# Substitutions in a minibinder against a DUF6438 domain-containing protein

The target is a DUF6438 domain-containing protein from Sphingomonadaceae.

Target sequence: MKTVKLAAACGALAALGACATAAPGVAPAPAAGAPTSIAISVGPCFGFCPVYDVRVAADGAVVFTGERHTAVLGTRERRAAPDVYRALAADLAPFRPADGSTTAVPCTVSITDMATYTITWTGAAGQQTVATHRGGCREGAGRDLDVVLRAVPQRLGIEDWMRQTTRPGVSRG

Starting binder: GSDDALLEEIREQLIKGESKVKKLLKTASKKNKRILRKLLRRIRKLLRKIDKRDPDLDIDKIEEKADRIITRIMELQQQ

The predicted pose of the binder on its target:
């Protein structure tokens, strides 16, 4: 009789089976930590450097906003191939800090007064992971990141929009 | 308007440039001191033009001159 209630020792089974069945499908916010977009904010320098933001989404949507000294002022949008996002995300992954944190990329020796960058990974649930970066690093992770960041305008197809001008860009206003 | 905002940015950049030139002068070679003193005079001339608020002020020319000065300062900082 007790051995017939091996299923009754699974009263822990009901909890075990229910836990196993319910936990994978219900409790987790699946893919909440996986990034669905990357934004790069380029801040001011000493001089008339382009100041802008660009975001690329996993589906290839690119949104550019020129703030100062860019050929385009204001918002422009384009579509990149989905592989563009994936490739950029892979190249930026070594610089991504712990999920949900904001952390500066190490930069021991840098050129004075270069632009700063903010890189924001946004997940499906809207959580953000942020790296801050001081441009002009001469060595280490900061230099490696400078190499990746210099290629971003061409990779996202925004070169003509972010092209530096010493004058305000043409506006409708 | 937008011209006023640009003019104020140019003014702020020139003031920062003046401070940087003064710092560079403290340790510059004799050759570089001559160059730096010339840059300082150009900065101060542009600042006086901006501060006068002359209605004939050519903001595009002011920005172009400021950009050349700032570029030269950055080159000298790299030496």
């Amino acid at each position: 009789m007790k051995t017939v209630k091996l299923a009754a020792a699974c009263g822990a089974l009901a909890a075990l089976g229910a836990c196993a069945t319910a936990a994978p499908g219900v409790a987790p916010a699946p893919a909440a930590g996986a990034p669905t977009s990357i934004a790069i904010s380029v801040g001011p320098c000493f001089g008339f450097c382009p100041v802008y933001d660009v975001r690329v989404a996993a589906d290839g949507a690119v949104v550019f906003t020129g703030e100062r000294h860019t050929a385009v002022l204001g918002t422009r949008e384009r579509r990149a191939a989905p592989d563009v996002y994936r490739a950029l995300a892979a190249d930026l992954a070594p610089f991504r800090p712990a999920d949900g944190s904001t952390t500066a990329v190490p930069c021991t020796v840098s050129i004075t007064d270069m632009a700063t960058y903010t890189i924001t990974w946004t997940g499906a649930a809207g959580q953000q992971t942020v790296a801050t970066h001081r441009g002009g690093c001469r060595e280490g992770a900061g230099r490696d990141l400078d190499v990746v960041l210099r290629a971003v305008p061409q990779r996202l197809g925004i070169e003509d929009w972010m092209r530096q001008t010493t004058r305000p860009g043409v506006s409708r206003g | 308007g937008s011209d006023d905002a640009l003019l104020e940015e140019i003014r702020e950049q020139l003031i920062k440039g003046e401070s940087k030139v003064k710092k560079l002068l403290k340790t510059a070679s004799k050759k570089n001191k001559r160059i730096l003193r010339k840059l300082l005079r150009r900065i101060r001339k542009l600042l006086r033009k901006i501060d006068k608020r002359d209605p004939d002020l050519d903001i595009d020319k002011i920005e172009e001159k400021a950009d050349r000065i700032i570029t030269r300062i950055m080159e000298l900082q790299q030496q």

All structures and effects here are computed, by comparing predicted interfaces, and none is measured.

## A66N

A66N is worth a look because it is predicted to impair binding. The binder's A66, in helix 3, rests against target F48, and the asparagine variant cannot be placed reliably on the target. A larger, polar side chain probably fits poorly beside that ring. The starting design remains the incumbent.

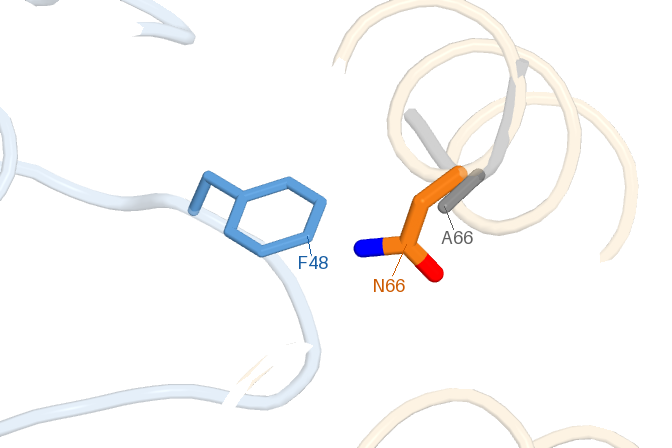
A66N near target F48, with the variant laid onto the earlier pose, the old side chain gray, the new one orange and the target blue. In every panel, a dashed line is a polar contact in that particular model; only those that persist from model to model count as bonds in the text.

## K16E

Following K16E, the complex shows weaker predicted binding. The binder's K16, in helix 1, lies against target F46, whereas the variant's position is uncertain. Glutamate shortens the side chain and reverses its charge near the target's acidic D113, so repulsion is a plausible cause. K16 stays.

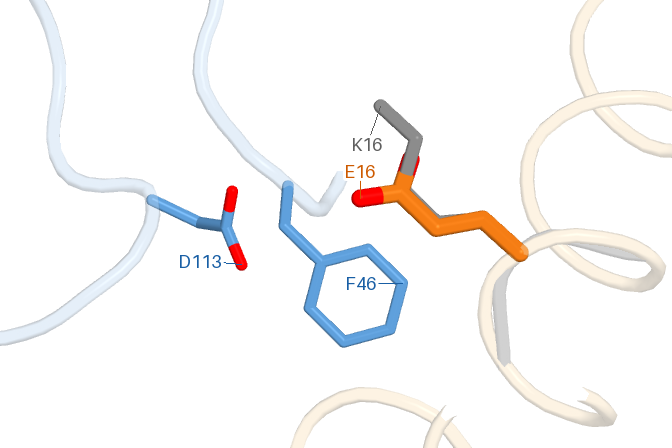
K16E near target F46 and D113, with the variant laid onto the earlier pose.

## I70Y

The predicted outcome of I70Y is a greatly destabilized complex. The binder's I70, in helix 3, covers the target loop residues F46, G47 and F48. Tyrosine yields no dependable binding mode, perhaps because its hydroxyl finds no partner in this nonpolar patch. The incumbent stands.

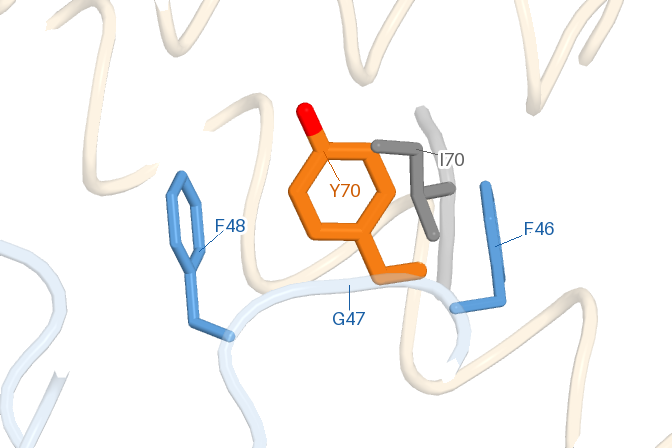
I70Y beside target F46, G47 and F48.

## I70F

Within the binder, I70F increases predicted affinity. Phenylalanine covers the same target residues, F46, G47 and F48. The binder's K20 and Q77 gain hydrogen bonds to target T112, while its E9 and Q13 lose packing against target H69 and G47, respectively.

The ring probably complements the aromatic patch better than isoleucine does, and the contrast with tyrosine implicates the hydroxyl in that earlier loss. This variant becomes the incumbent.

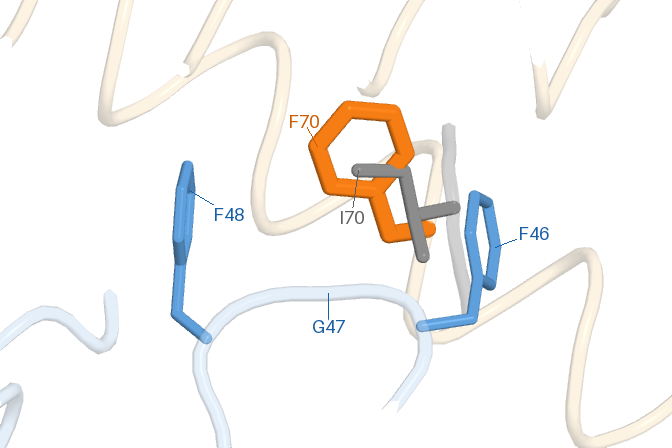
I70F beside target F46, G47 and F48.

## F70M

For this binder, F70M is predicted to hinder binding. Methionine still meets target F46 and G47 but misses F48. The binder's Q13 picks up packing against G47 and F48, while the new hydrogen bonds to target T112 disappear. A flexible chain seems to span this patch less well than a flat ring, and F70 is retained.

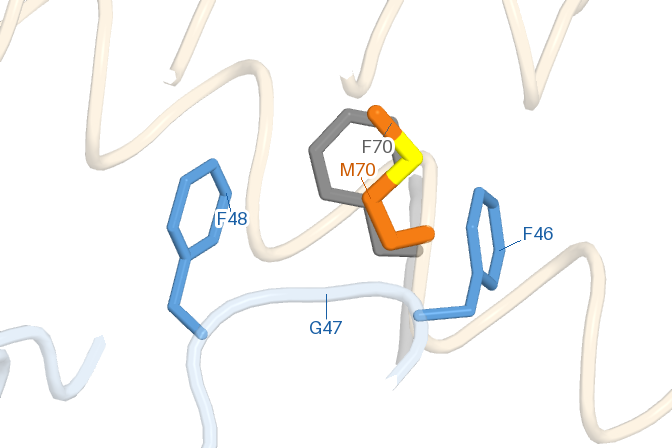
F70M beside target F46, G47 and F48.

## M74F

As a result of M74F, predicted affinity falls sharply. The binder's M74, one helical turn beyond F70, also touches target F46. With phenylalanine there, no credible complex emerges. Methionine can bend into spaces that a rigid ring cannot, so crowding is a likely explanation. M74 stays.

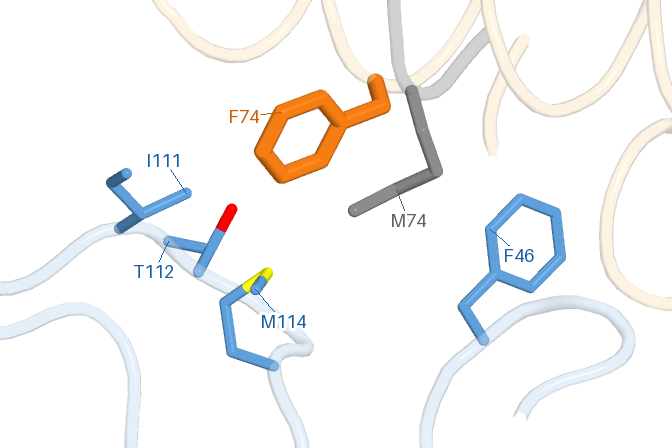
M74F near target F46, I111, T112 and M114.

## D67Y

D67Y is worth a look because it hardly moves predicted binding. In helix 3, the binder's aspartate touches target F48, and the tyrosine lies against target Q164 instead. This position appears to have room for very different side chains. With no clear gain, the incumbent keeps D67.

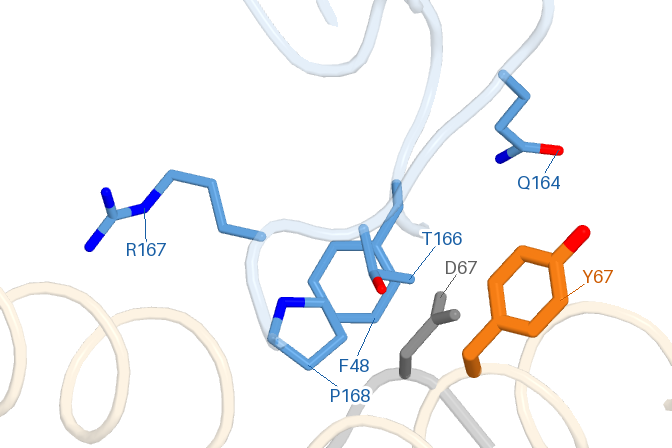
D67Y near target F48, Q164, T166, R167 and P168.

## G17D

Following G17D, the modelled complex shows severely impaired binding. The binder's G17, in helix 1, only grazes target F46, yet aspartate leaves the docking unresolved. The absence of a side chain may be what makes room for that ring, and aspartate adds both bulk and charge. G17 stays.

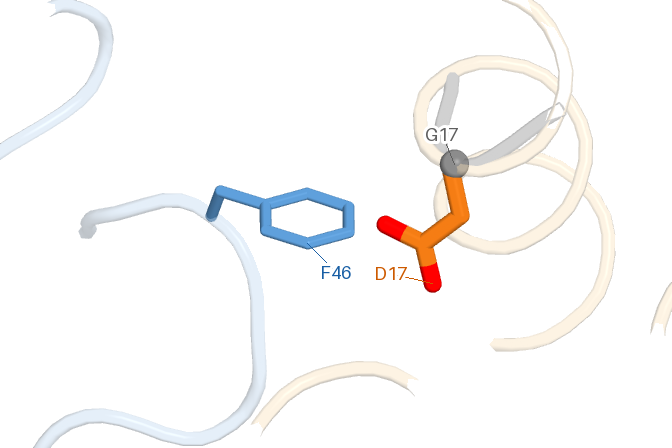
G17D near target F46, with the variant laid onto the earlier pose.

## I73A

The computed outcome of I73A is a less stable complex. The binder's I73, in helix 3, leans on target F46, while alanine makes no lasting contact with the target. Truncation probably uncovers part of the ring, and added packing between binder D60 and target R167 does not compensate. I73 is kept.

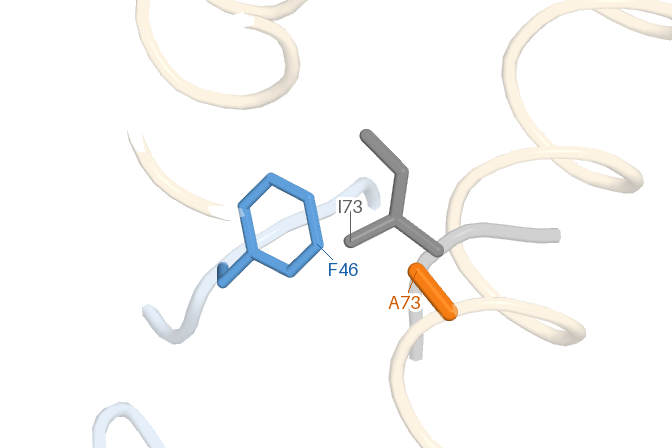
I73A beside target F46.

## I10E

Within the binder, I10E greatly decreases predicted affinity. I10, in helix 1, only brushes target F48 in the incumbent, but the glutamate variant has no trustworthy placement. Burying a charge beside the ring may be costly, and it could also disturb the binder's own helix packing. The incumbent stands.

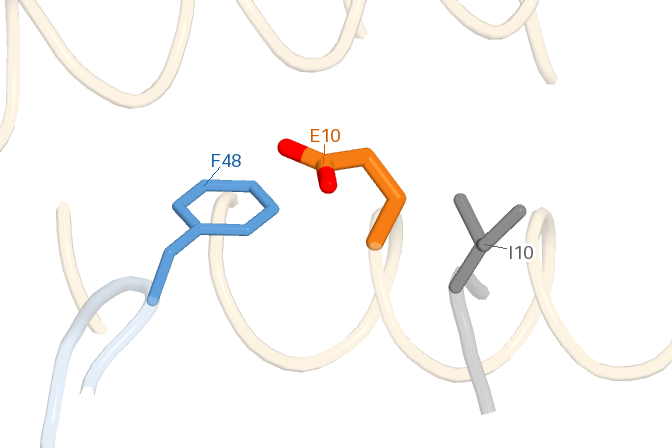
I10E near target F48.

## Q77G

For this binder, Q77G is expected to hinder binding. Near the end of helix 3, Q77 hydrogen-bonds to target T112, including its backbone. Glycine loses these bonds, and binder K20 also releases T112. New contacts with target R167 and R138 do not offset the change. Glutamine probably anchors this end of the helix, which glycine may also loosen. Q77 stays.

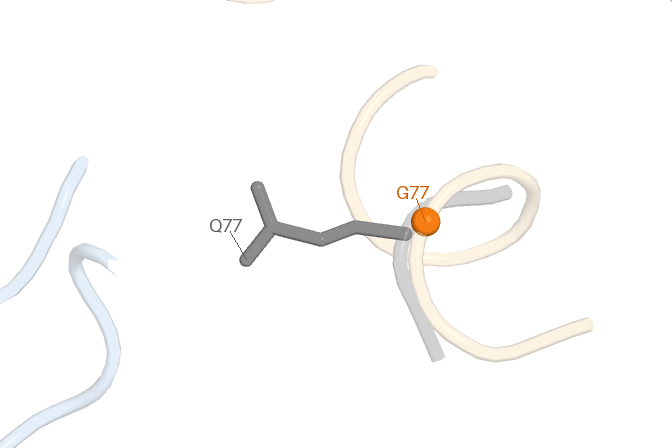
Q77G, with the old binder laid onto the new pose and no target residue close enough to be drawn.

## K20S

As a result of K20S, predicted affinity decreases. The binder's K20, in helix 1, lies along target F46 and D113, hydrogen-bonds to T112 and forms a salt bridge with D113. The serine variant cannot be positioned with certainty. Serine presumably lacks the reach and charge for these roles, and K20 is retained.

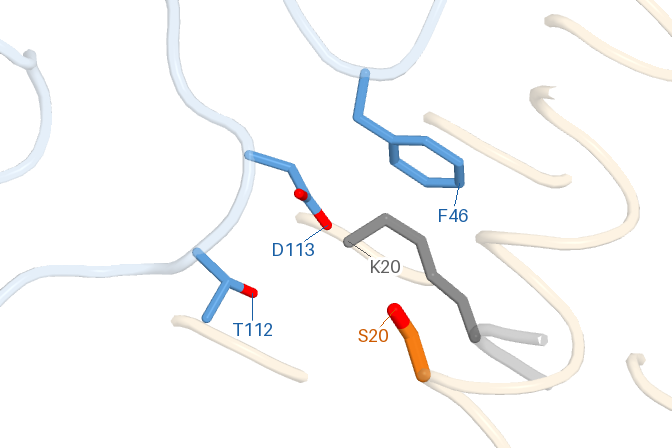
K20S near target F46, T112 and D113.

## R68I

R68I in the binder's helix 3 is worth a look because predicted binding stays about level. Neither side chain engages the target consistently. Binder Q78 gains a backbone hydrogen bond to target R138, while binder K20 loses its bond to target T112, suggesting that this bond alone is not decisive. The substitution is not carried forward.

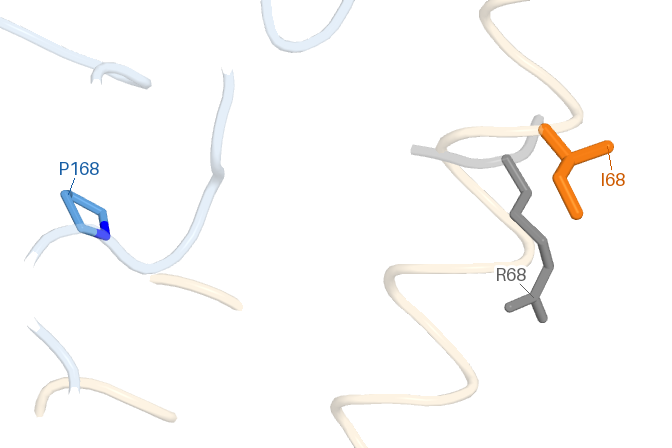
R68I near target P168.

## E64N

Following E64N, the complex shows essentially unchanged predicted binding. Neither glutamate nor asparagine at this helix 3 position holds a contact with the target, so the binder's charge here seems to matter little. The incumbent keeps E64.

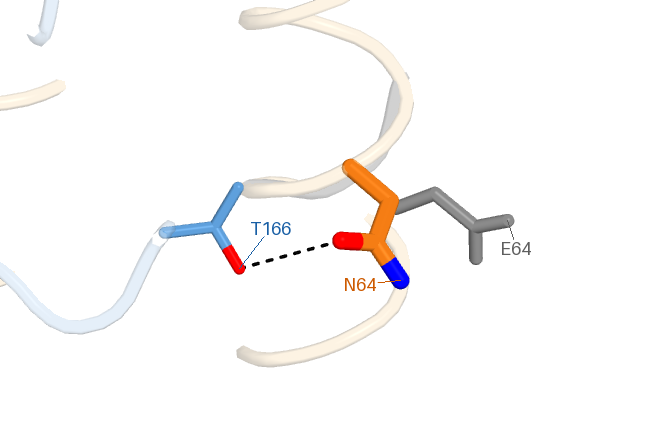
E64N near target T166, with the old binder laid onto the new pose.

## E9R

The predicted outcome of E9R is a destabilized complex. The binder's E9, in helix 1, forms a salt bridge with target R68 and a hydrogen bond to target H69. Arginine keeps only a glancing contact with H69, and binder Q77 loses its bond to the target's T112 backbone. Turning an attractive charge pair into a repulsive one is the likely cause. E9 stays.

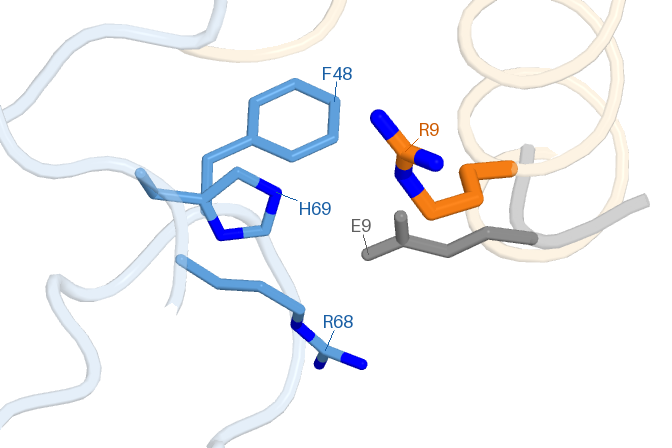
E9R near target F48, R68 and H69.

## Q13N

Within the binder, Q13N increases predicted affinity. Q13, in helix 1, hydrogen-bonds to the backbone of target G47, whereas the shorter asparagine only skims target F46 and G47. Binder L6 gains packing against target R167. These contacts do not readily explain the gain, though a smaller amide may let the helix settle more comfortably. This variant becomes the incumbent.

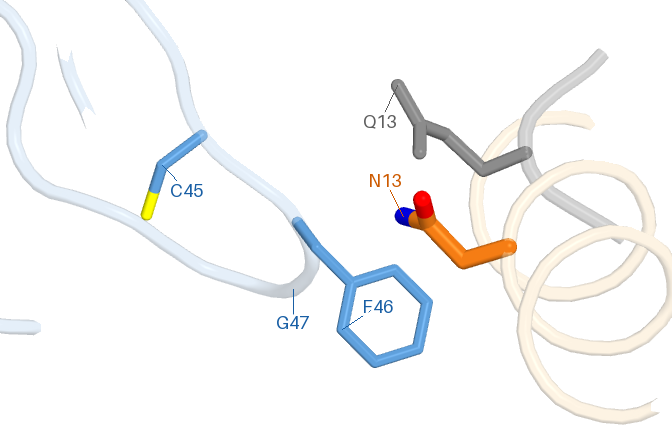
Q13N near target C45, F46 and G47.

## K16R

For this binder, K16R is predicted to hinder binding. In the incumbent, K16 touches target F46 and forms a salt bridge with target D113. Arginine keeps the packing but loses the bridge, although binder N13 gains a hydrogen bond to the target's G47 backbone. Taken with K16E, this suggests that the site needs lysine's geometry as well as its charge. K16 is kept.

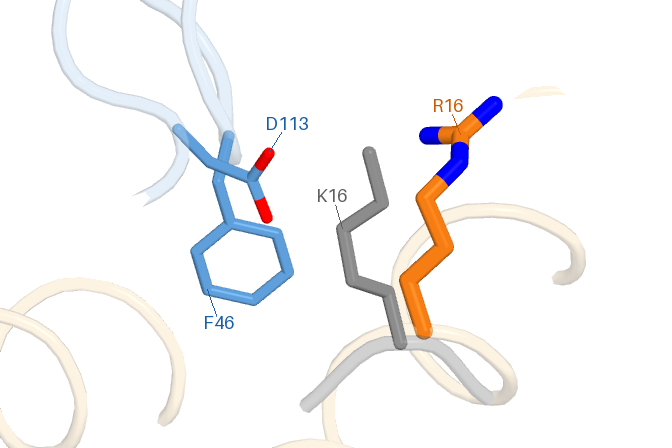
K16R near target F46 and D113.

## E63P

As a result of E63P, predicted affinity increases. The binder's E63, early in helix 3, lies against target T166 and R167, with a hydrogen bond to the former and a salt bridge to the latter. Proline only lightly touches these residues and target F48. However, the backbone of binder I59 now hydrogen-bonds to target R167, and binder D67 to target Q164.

Proline is often well tolerated in a helix's first turn, and it may set the adjoining loop in a better position. This variant becomes the incumbent.

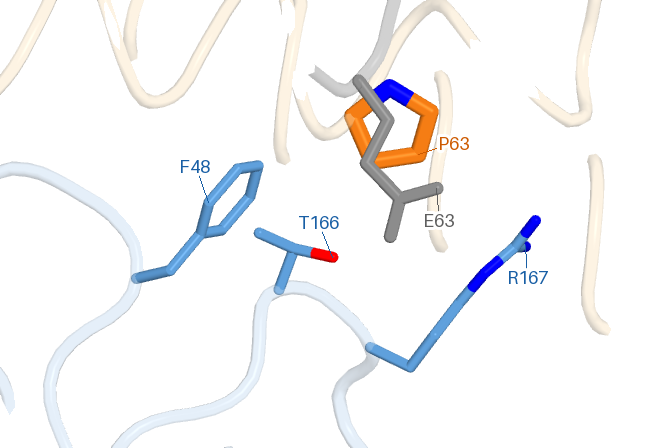
E63P near target F48, T166 and R167.

## The resulting design

The best design overall carries Q13N+E63P+I70F. It is predicted to bind far better than the starting design, and its interface is modelled with confidence.

Final binder: GSDDALLEEIRENLIKGESKVKKLLKTASKKNKRILRKLLRRIRKLLRKIDKRDPDLDIDKIPEKADRIFTRIMELQQQ

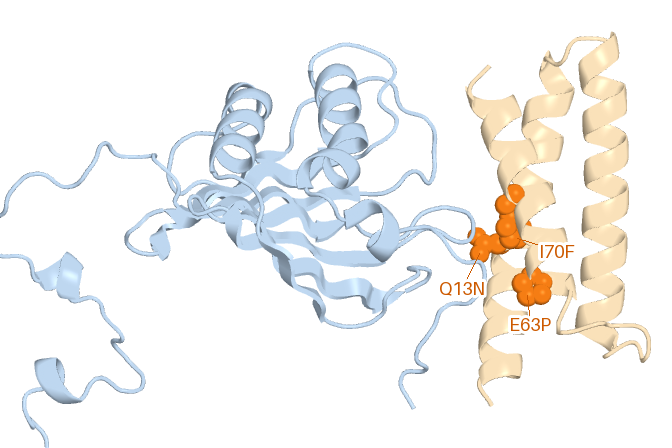
The final complex, with the target pale blue, the binder pale orange and the side chains that differ from the start shown as orange spheres.

## What this target wants

The predictions favor close, nonpolar coverage of the target's F46, G47 and F48 loop. On the binder, that means phenylalanine at 70, isoleucine at 10 and 73, flexible methionine at 74, and small residues at G17 and A66.

Around this patch, they favor specific polar partners. Binder K16 and K20 pair with target D113, binder E9 with target R68 and H69, and binder Q77 with target T112. Asparagine is preferred to glutamine at binder position 13, where it hydrogen-bonds to the target's G47 backbone in the final model. Proline is preferred to glutamate at 63, beside the binder loop whose I59 and D60 hold target R167.

The predictions argue against charge at binder positions 10 and 17, asparagine at 66, a hydroxyl on the ring at 70 and phenylalanine at 74. They also disfavor truncating K20, I73 or Q77, reversing the charge of E9 or K16, and replacing K16 with arginine. Binder positions 64, 67 and 68 each tolerate the substitution tried, without a clear predicted benefit.